# Mutating a nanobody against a ClpS domain

The starting design is a 124-residue nanobody (VHH) modelled against a mostly helical face of its target, an adaptor protein ClpS core domain-containing protein from Bacteroidota.

Target sequence: MKEKILRKSDRLSSGDEIYSLILYNDEINTFDHVIKSLVEICGHDSVQAEQCALIVHLKGSCDIKLGIREVLQAMSRSLNAKGLNSQVLKV

Starting nanobody: DVQLVESGGGLVQPGGSLRLSCAASGFTSSINAMGWFRQAPGKEREFIGAIFLRSGNTYYAVSEKGRFTISRDNSKNTLYLQMNSLRPEDTAVYYCAAARLGRRSGRKSLTMYWGQGTLVTVSS

Predicted complex (target, then binder):
């Protein structure tokens, strides 16, 4: 049985609250680990993942994905389980 | 390896504008991003903004609120920082930086390159 999956372009409606998944810098994780985690968990391609990891390092944090709360919270839990520091905040 | 040389710093009155340049030379073909930082006396170095060379995308620190613009001349490997509406609190040494994501033992690793800095003084 196929599950319906909402895509950002297909389903944001007027009045829906939008959330941001934010990744914070740390001094423990390697760039390779951060990049691989973004690809695996958040679906970034390698260029997007590299850019996000660089922004996190340079700026201290990066808004890595927008979406609905429940989807982002699941991603955040997975990132944190990999030792990264992430948070979901209302836009 | 990679050399970064900033120029264009100087004394400017509040409300004025200044354009900083950063000339990159050496082995520059694999640089992923370039950016600007500043360090005011007695403070930690602060990120201003960066440009990603492959995409052309720019990112800025929230505190700049549209007063600063980063651009690049691809033909000359030169990064610019246009600073408008300058305030005394913008007084700092401004640094150009470059970031290279290379591989070491099959893993991506970051190398950062820094210029020597150029002084900007905004005097009231």
């Amino acid at each position: 049985m196929k599950e319906k999956i909402l895509r950002k372009s297909d389903r944001l409606s007027s009045g829906d609250e939008i959330y941001s998944l934010i990744l914070y810098n740390d001094e423990i994780n390697t760039f390779d680990h951060v990049i691989k985690s973004l690809v695996e968990i958040c679906g970034h391609d390698s260029v997007q993942a590299e850019q996000c990891a660089l922004i996190v390092h340079l700026k201290g944090s990066c808004d890595i994905k927008l979406g609905i709360r429940e989807v982002l919270q699941a991603m955040s839990r997975s990132l944190n389980a990999k030792g990264l520091n992430s948070q979901v905040l209302k836009v | 390896d990679v050399q970064l040389v900033e120029s264009g710093g100087g004394l400017v009155q509040p409300g004025g504008s200044l354009r900083l340049s950063c000339a990159a030379s050496g082995f520059t073909s694999s640089i992923n991003a370039m950016g600007w930082f500043r360090q005011a006396p007695g403070k930690e170095r602060e990120f201003i903004g960066a440009i990603f060379l492959r995409s052309g995308n720019t990112y800025y620190a929230v505190s700049e609120k549209g007063r600063f613009t980063i651009s690049r001349d691809n033909s000359k490997n030169t990064l610019y920082l246009q600073m408008n509406s300058l305030r005394p609190e913008d007084t700092a040494v401004y640094y150009c930086a470059a970031a290279r994501l290379g591989r070491r033992s099959g893993r991506k690793s970051l190398t950062m390159y820094w210029g020597q800095g150029t002084l900007v003084t905004v005097s009231s």

The nanobody's framework residues F37 and F47 join M112 of CDR3 around target L58. In CDR2, F52 covers target Q51, L54 and I55, Y59 leans on target I55, and S55 hydrogen bonds to target Q51. In CDR3, L101 and L110 meet target F31, while K108 forms a salt bridge with target E50.

All structures and binding effects here are computed, with no experimental measurement behind them. Numbering runs sequentially along each chain rather than by an antibody scheme. Each round mutates the best nanobody so far, called the template.

## Round 1: M112A

M112A is predicted to impair binding. The methionine rests against target L58, and with alanine the nanobody cannot be placed reliably. A lone methyl group is probably too short to reach the leucine. The template keeps M112.

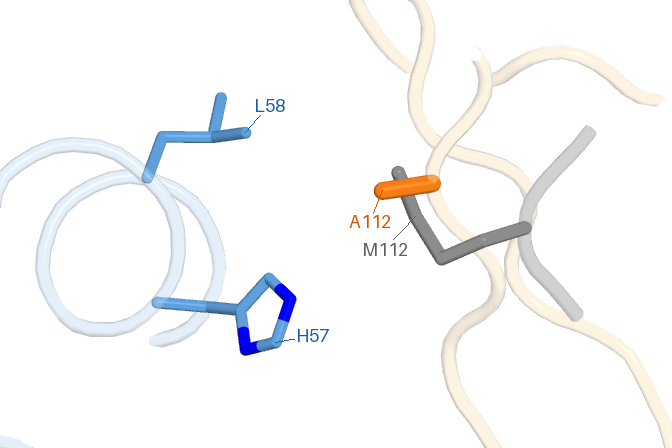
M112A beside target H57 and L58, with the old side chain in gray, the new one in orange and target residues in blue. In every panel, a dashed line is a polar contact in that particular model; the text follows the consensus of the predictions, so the two can differ.

## Round 2: M112I

M112I is predicted to be neutral. Isoleucine contacts target H57 instead of L58. Binder Y59 gains hydrogen bonds to target K59 and D63, while binder K108 loses its backbone hydrogen bond to target D32. These changes may offset each other, and the template stands.

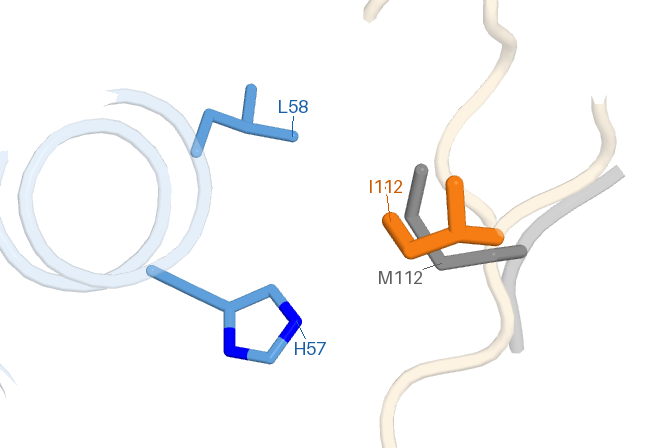
M112I with target H57 and L58.

## Round 3: M112Y

With M112Y, the modelled interface deteriorates sharply. No dependable binding arrangement emerges, so the cause is uncertain, but a rigid aromatic ring may not fit where flexible methionine lies against target L58. The mutation is dropped.

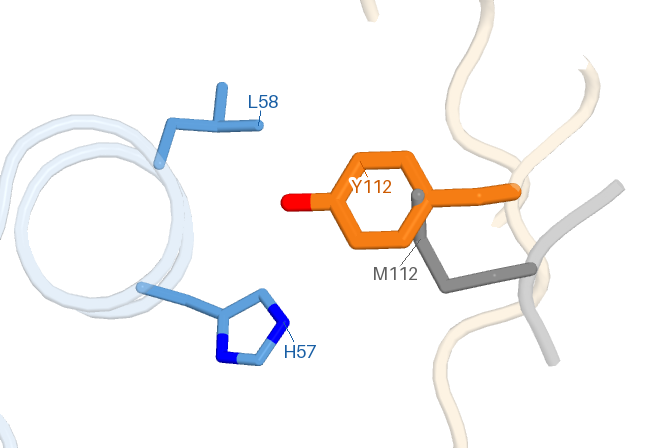
M112Y near target H57 and L58.

## Round 4: F52Q

F52Q leaves predicted binding about the same. Glutamine keeps contact with target Q51 and I55, gives up L54, and hydrogen bonds to both the side chain and backbone of Q51. Those bonds plausibly compensate for the missing ring. F52 stays in the template.

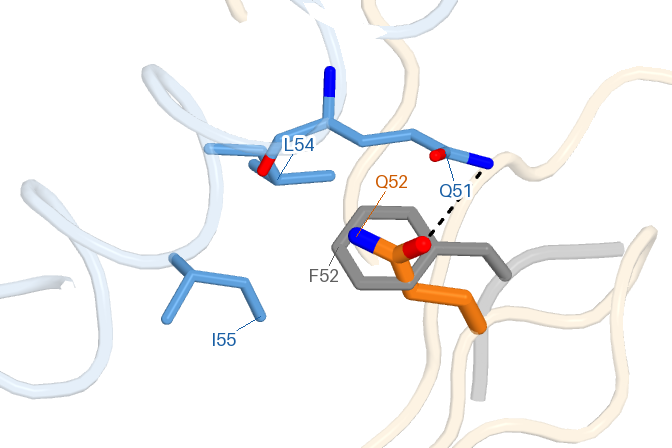
F52Q with target Q51, L54 and I55.

## Round 5: K108P

K108P is predicted to be deleterious. Lysine touches target I35, pairs with target E50 and makes a backbone hydrogen bond to target D32, whereas the variant has no trustworthy placement. Proline removes the charge and restricts the backbone, and either could matter. K108 is retained.

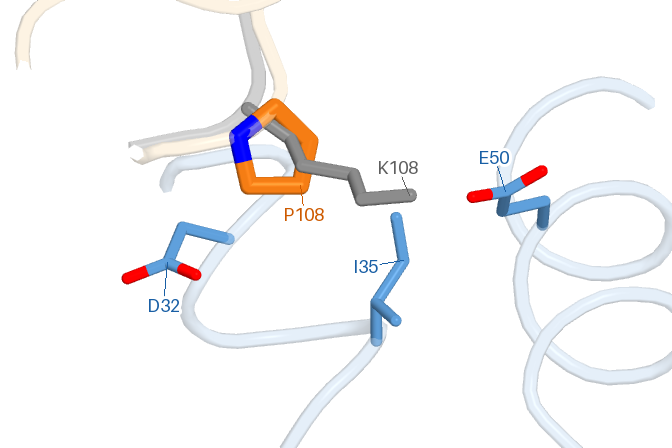
K108P alongside target D32, I35 and E50.

## Round 6: S55D

The modelled interface improves with S55D. Both side chains hydrogen bond to target Q51, and binder R107 loosens its contact with target D32, so the contacts alone do not explain the gain. A carboxylate may be a stronger acceptor for the glutamine amide. S55D enters the template.

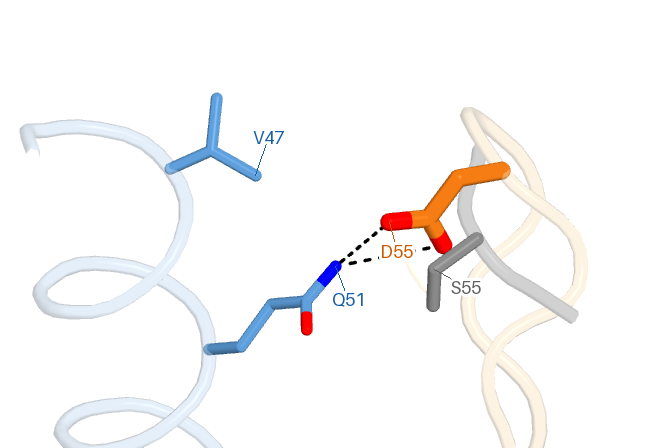
S55D with target V47 and Q51.

## Round 7: F52N

F52N is predicted to impair binding severely. The ring spans target Q51, L54 and I55, and with asparagine the complex becomes uncertain. Glutamine is tolerated on the earlier template, so polarity alone is an unlikely cause; asparagine may be too short to make compensating bonds. F52 remains.

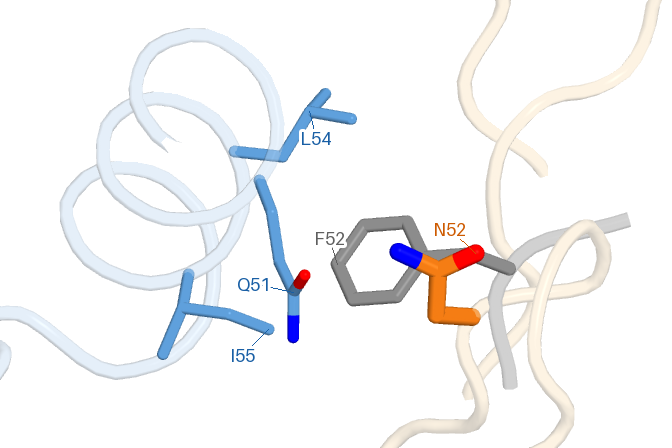
F52N beside target Q51, L54 and I55.

## Round 8: Y59M

Y59M makes little difference to predicted binding. Tyrosine lies against target I55 and K59, and methionine against target I55 and L58. Either seems able to supply a nonpolar surface for the isoleucine. The template keeps tyrosine.

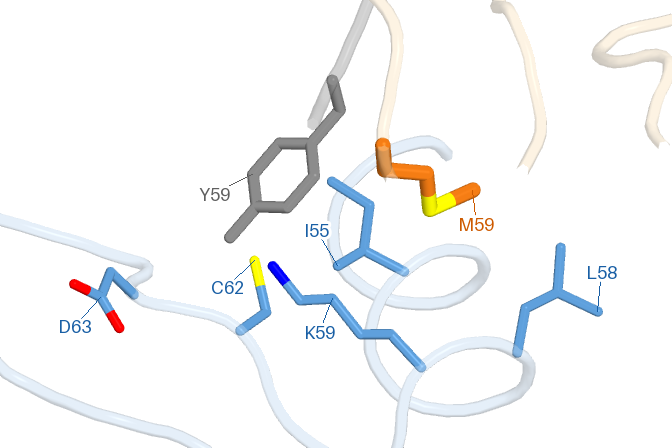
Y59M with target I55, L58, K59, C62 and D63.

## Round 9: R107K

The prediction for R107K is neutral. Arginine only grazes target T30 and D32, while lysine settles against D32. Exchanging one positive side chain for another at such a light contact probably changes little, and the mutation is not kept.

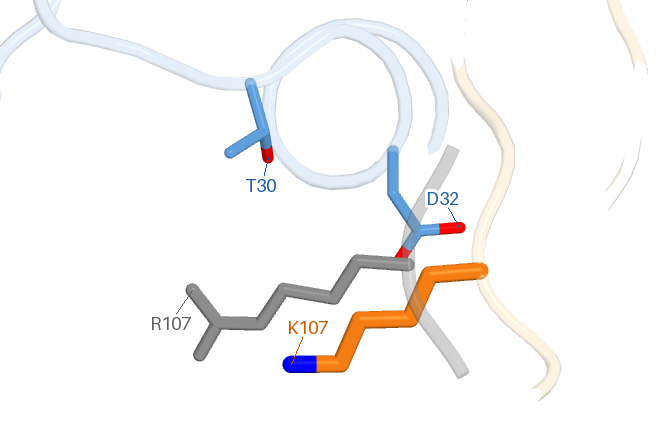
R107K near target T30 and D32.

## Round 10: A99Y

A99Y is predicted to be strongly deleterious. This CDR3 alanine hardly reaches target L54, whereas tyrosine contacts both L54 and L58. Binder L110 also replaces binder L101 against target L54. The contacts do not explain the penalty, though the large ring may crowd its neighbours. A99 stays.

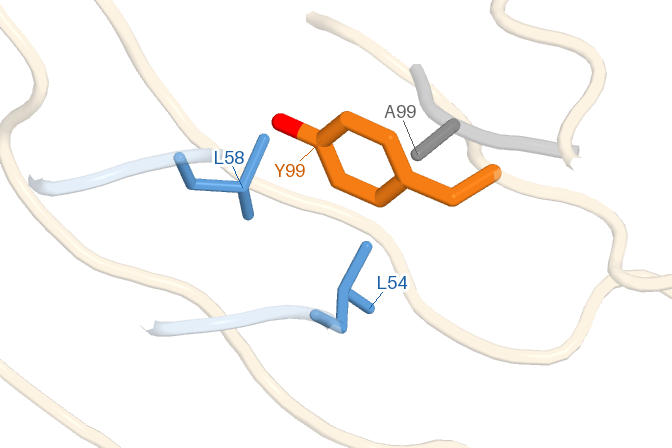
A99Y with target L54 and L58.

## Round 11: M112L

M112L is predicted to improve binding. Leucine keeps the contact with target L58 and, having fewer rotatable bonds than methionine, may fit there at less cost. Binder L110 takes over target L54 from binder L101, but that also happens with A99Y, so it is a poor explanation. M112L joins S55D in the template.

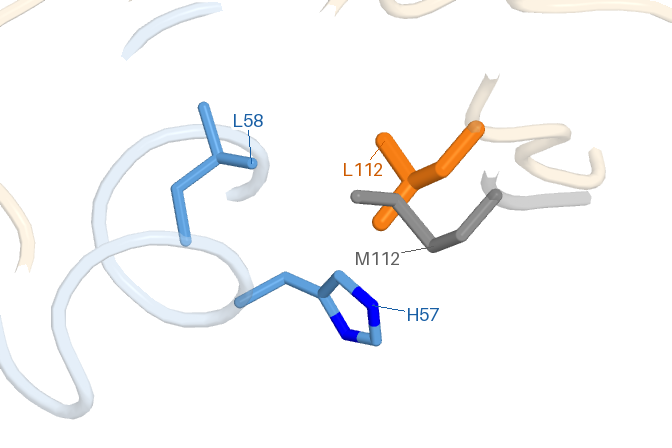
M112L beside target H57 and L58.

## Round 12: F52L

With F52L, the modelled interface deteriorates. Phenylalanine now touches target I5, Q51, L54 and I55, of which leucine retains only Q51 and I55. The nanobody shifts, losing hydrogen bonds from its N57 to target Q51 and from its Y59 to target K59. The ring may help position CDR2, and it is retained.

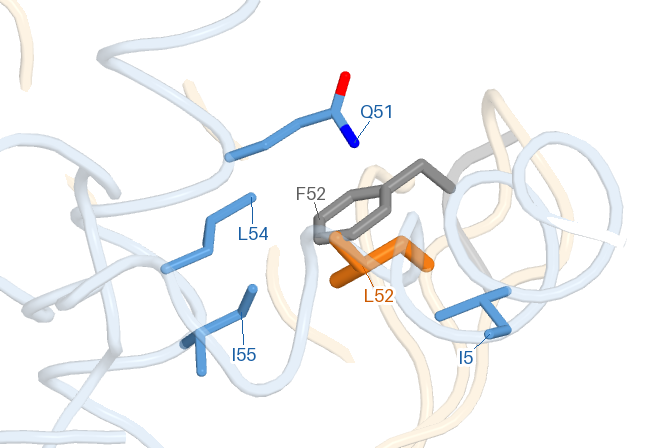
F52L with target I5, Q51, L54 and I55.

## Round 13: K108P

On the updated template, K108P is again predicted to impair binding. Proline touches target T30, giving up lysine's contact with target I35 and its salt bridge to target E50. That appears to be a poor trade, and the template is unchanged.

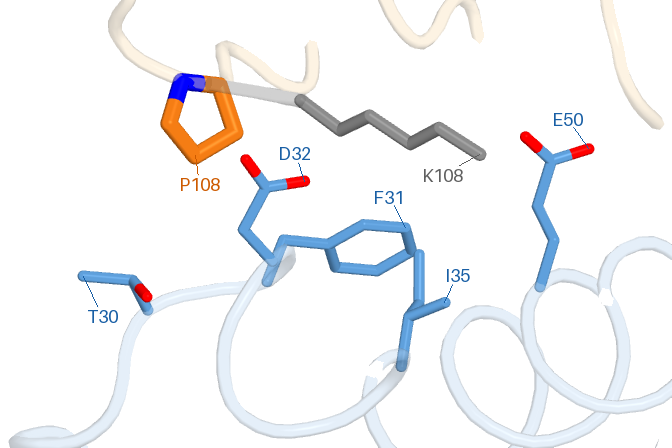
K108P among target T30, F31, D32, I35 and E50.

## Round 14: L112R

L112R is predicted to be deleterious. Arginine still touches target L58 and adds hydrogen bonds to the backbone of target H57 and L58. However, binder F47 loses target L58, and binder Y59 loses its bond to target K59. The long, charged side chain may disturb this nonpolar cluster more than new contacts can repay, even with a salt bridge from binder R54 to target E50. L112 stays.

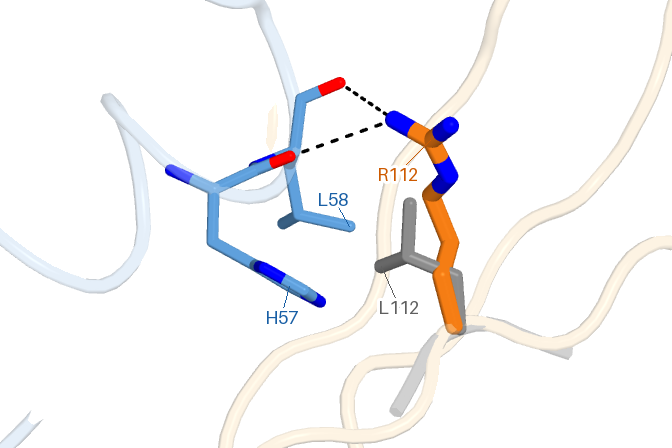
L112R with target H57 and L58, the old binder superimposed on the new pose.

## Round 15: L112A

The modelled interface deteriorates with L112A. Alanine makes no consistent contact with the target, and binder F47 also parts from target L58. As in round 1, this suggests the position needs a longer side chain. The template keeps leucine.

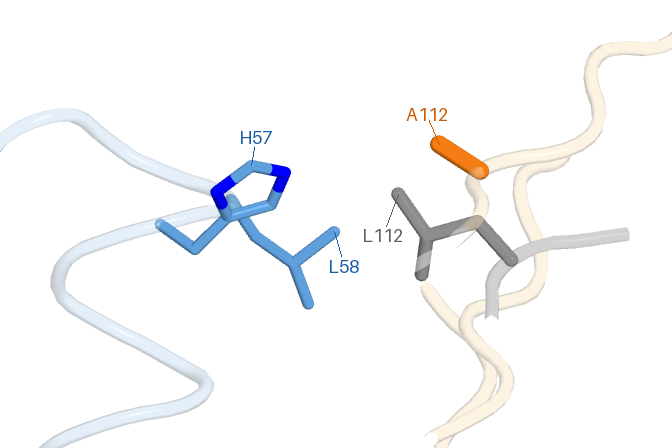
L112A near target H57 and L58.

## Round 16: D55S

The reversion D55S is predicted to impair binding greatly. Serine now only brushes target Q51, where aspartate makes a hydrogen bond. Binder N57 also loses its bond to that glutamine, and binder Y59 loses contacts with target C62 and D63. D55 appears to steady a wider CDR2 network, and it remains.

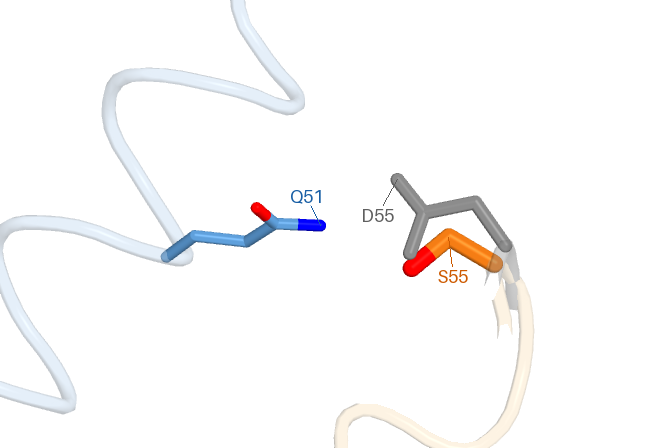
D55S with target Q51.

## Round 17: F52N

F52N on this template is once more predicted to be strongly deleterious. Without the ring against target I5, Q51, L54 and I55, the nanobody finds no well-defined position. Insufficient reach is again a plausible cause, and the mutation is discarded.

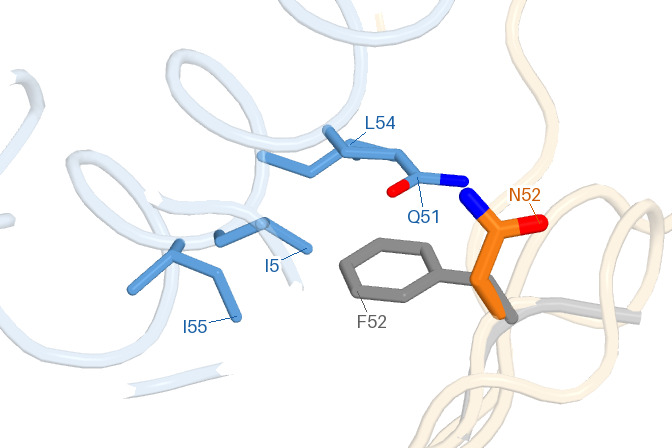
F52N with target I5, Q51, L54 and I55, the variant overlaid on the earlier design's pose.

## Round 18: K108L

K108L is predicted to be strongly beneficial. Leucine gives up target I35 and the salt bridge to target E50, instead resting on target F31 and D32 with a backbone hydrogen bond to D32. Binder R103 gains a salt bridge to target D32, and binder L101 regains target L54 from binder L110. Covering the aromatic ring with a nonpolar side chain may seat CDR3 better. K108L is carried forward.

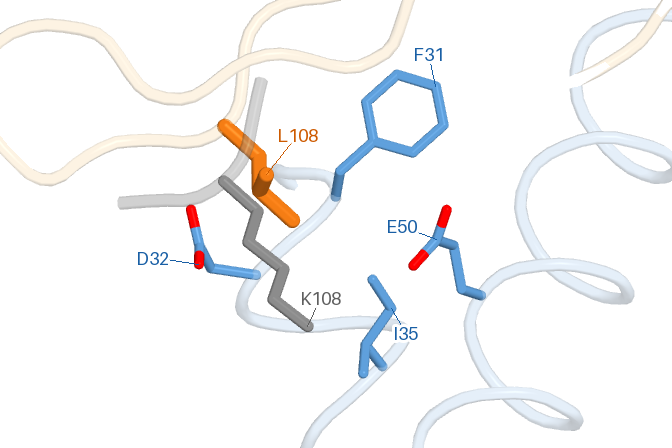
K108L with target F31, D32, I35 and E50.

## The final design: S55D, K108L and M112L

The best design overall combines these three mutations and is predicted to bind far better than the start, with a confidently modelled interface.

Final nanobody: DVQLVESGGGLVQPGGSLRLSCAASGFTSSINAMGWFRQAPGKEREFIGAIFLRDGNTYYAVSEKGRFTISRDNSKNTLYLQMNSLRPEDTAVYYCAAARLGRRSGRLSLTLYWGQGTLVTVSS

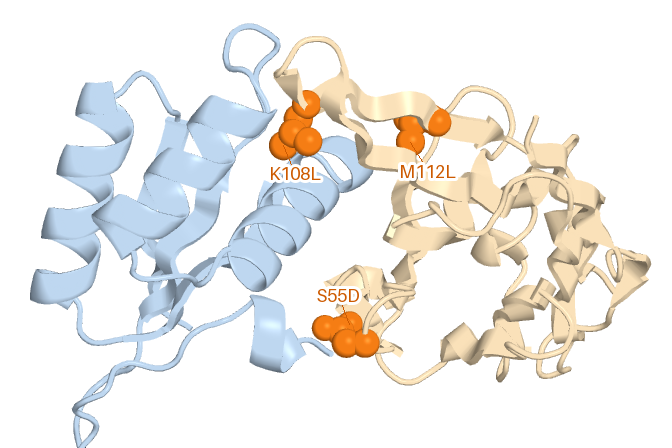
The whole final complex, with the target in pale blue, the binder in pale orange and side chains that differ from the start as orange spheres.

## What this target wants from a binder

The predictions favor nonpolar cover over target F31, L54, I55 and L58. Binder leucines 101, 108 and 110 gather around target F31, binder F52 spans target L54 and I55, and the unmutated framework residues F37 and F47 meet target L58. Leucine is also the best residue tried at binder position 112, although it is not among the final model's direct contacts.

Around that patch, they favor polar partners: binder D55 and N57 for target Q51, binder Y59 for target K59 and D63, and binder R103 for target D32. Binder mutations F52Q, Y59M, R107K and M112I are tolerated where tried, without predicted gain.

On the binder, the predictions argue against asparagine or leucine at 52, a return to serine at 55, tyrosine at 99, proline at 108, and alanine, tyrosine or arginine at 112. They favor side chains that match the size and chemistry of their site, even at the cost of an existing salt bridge.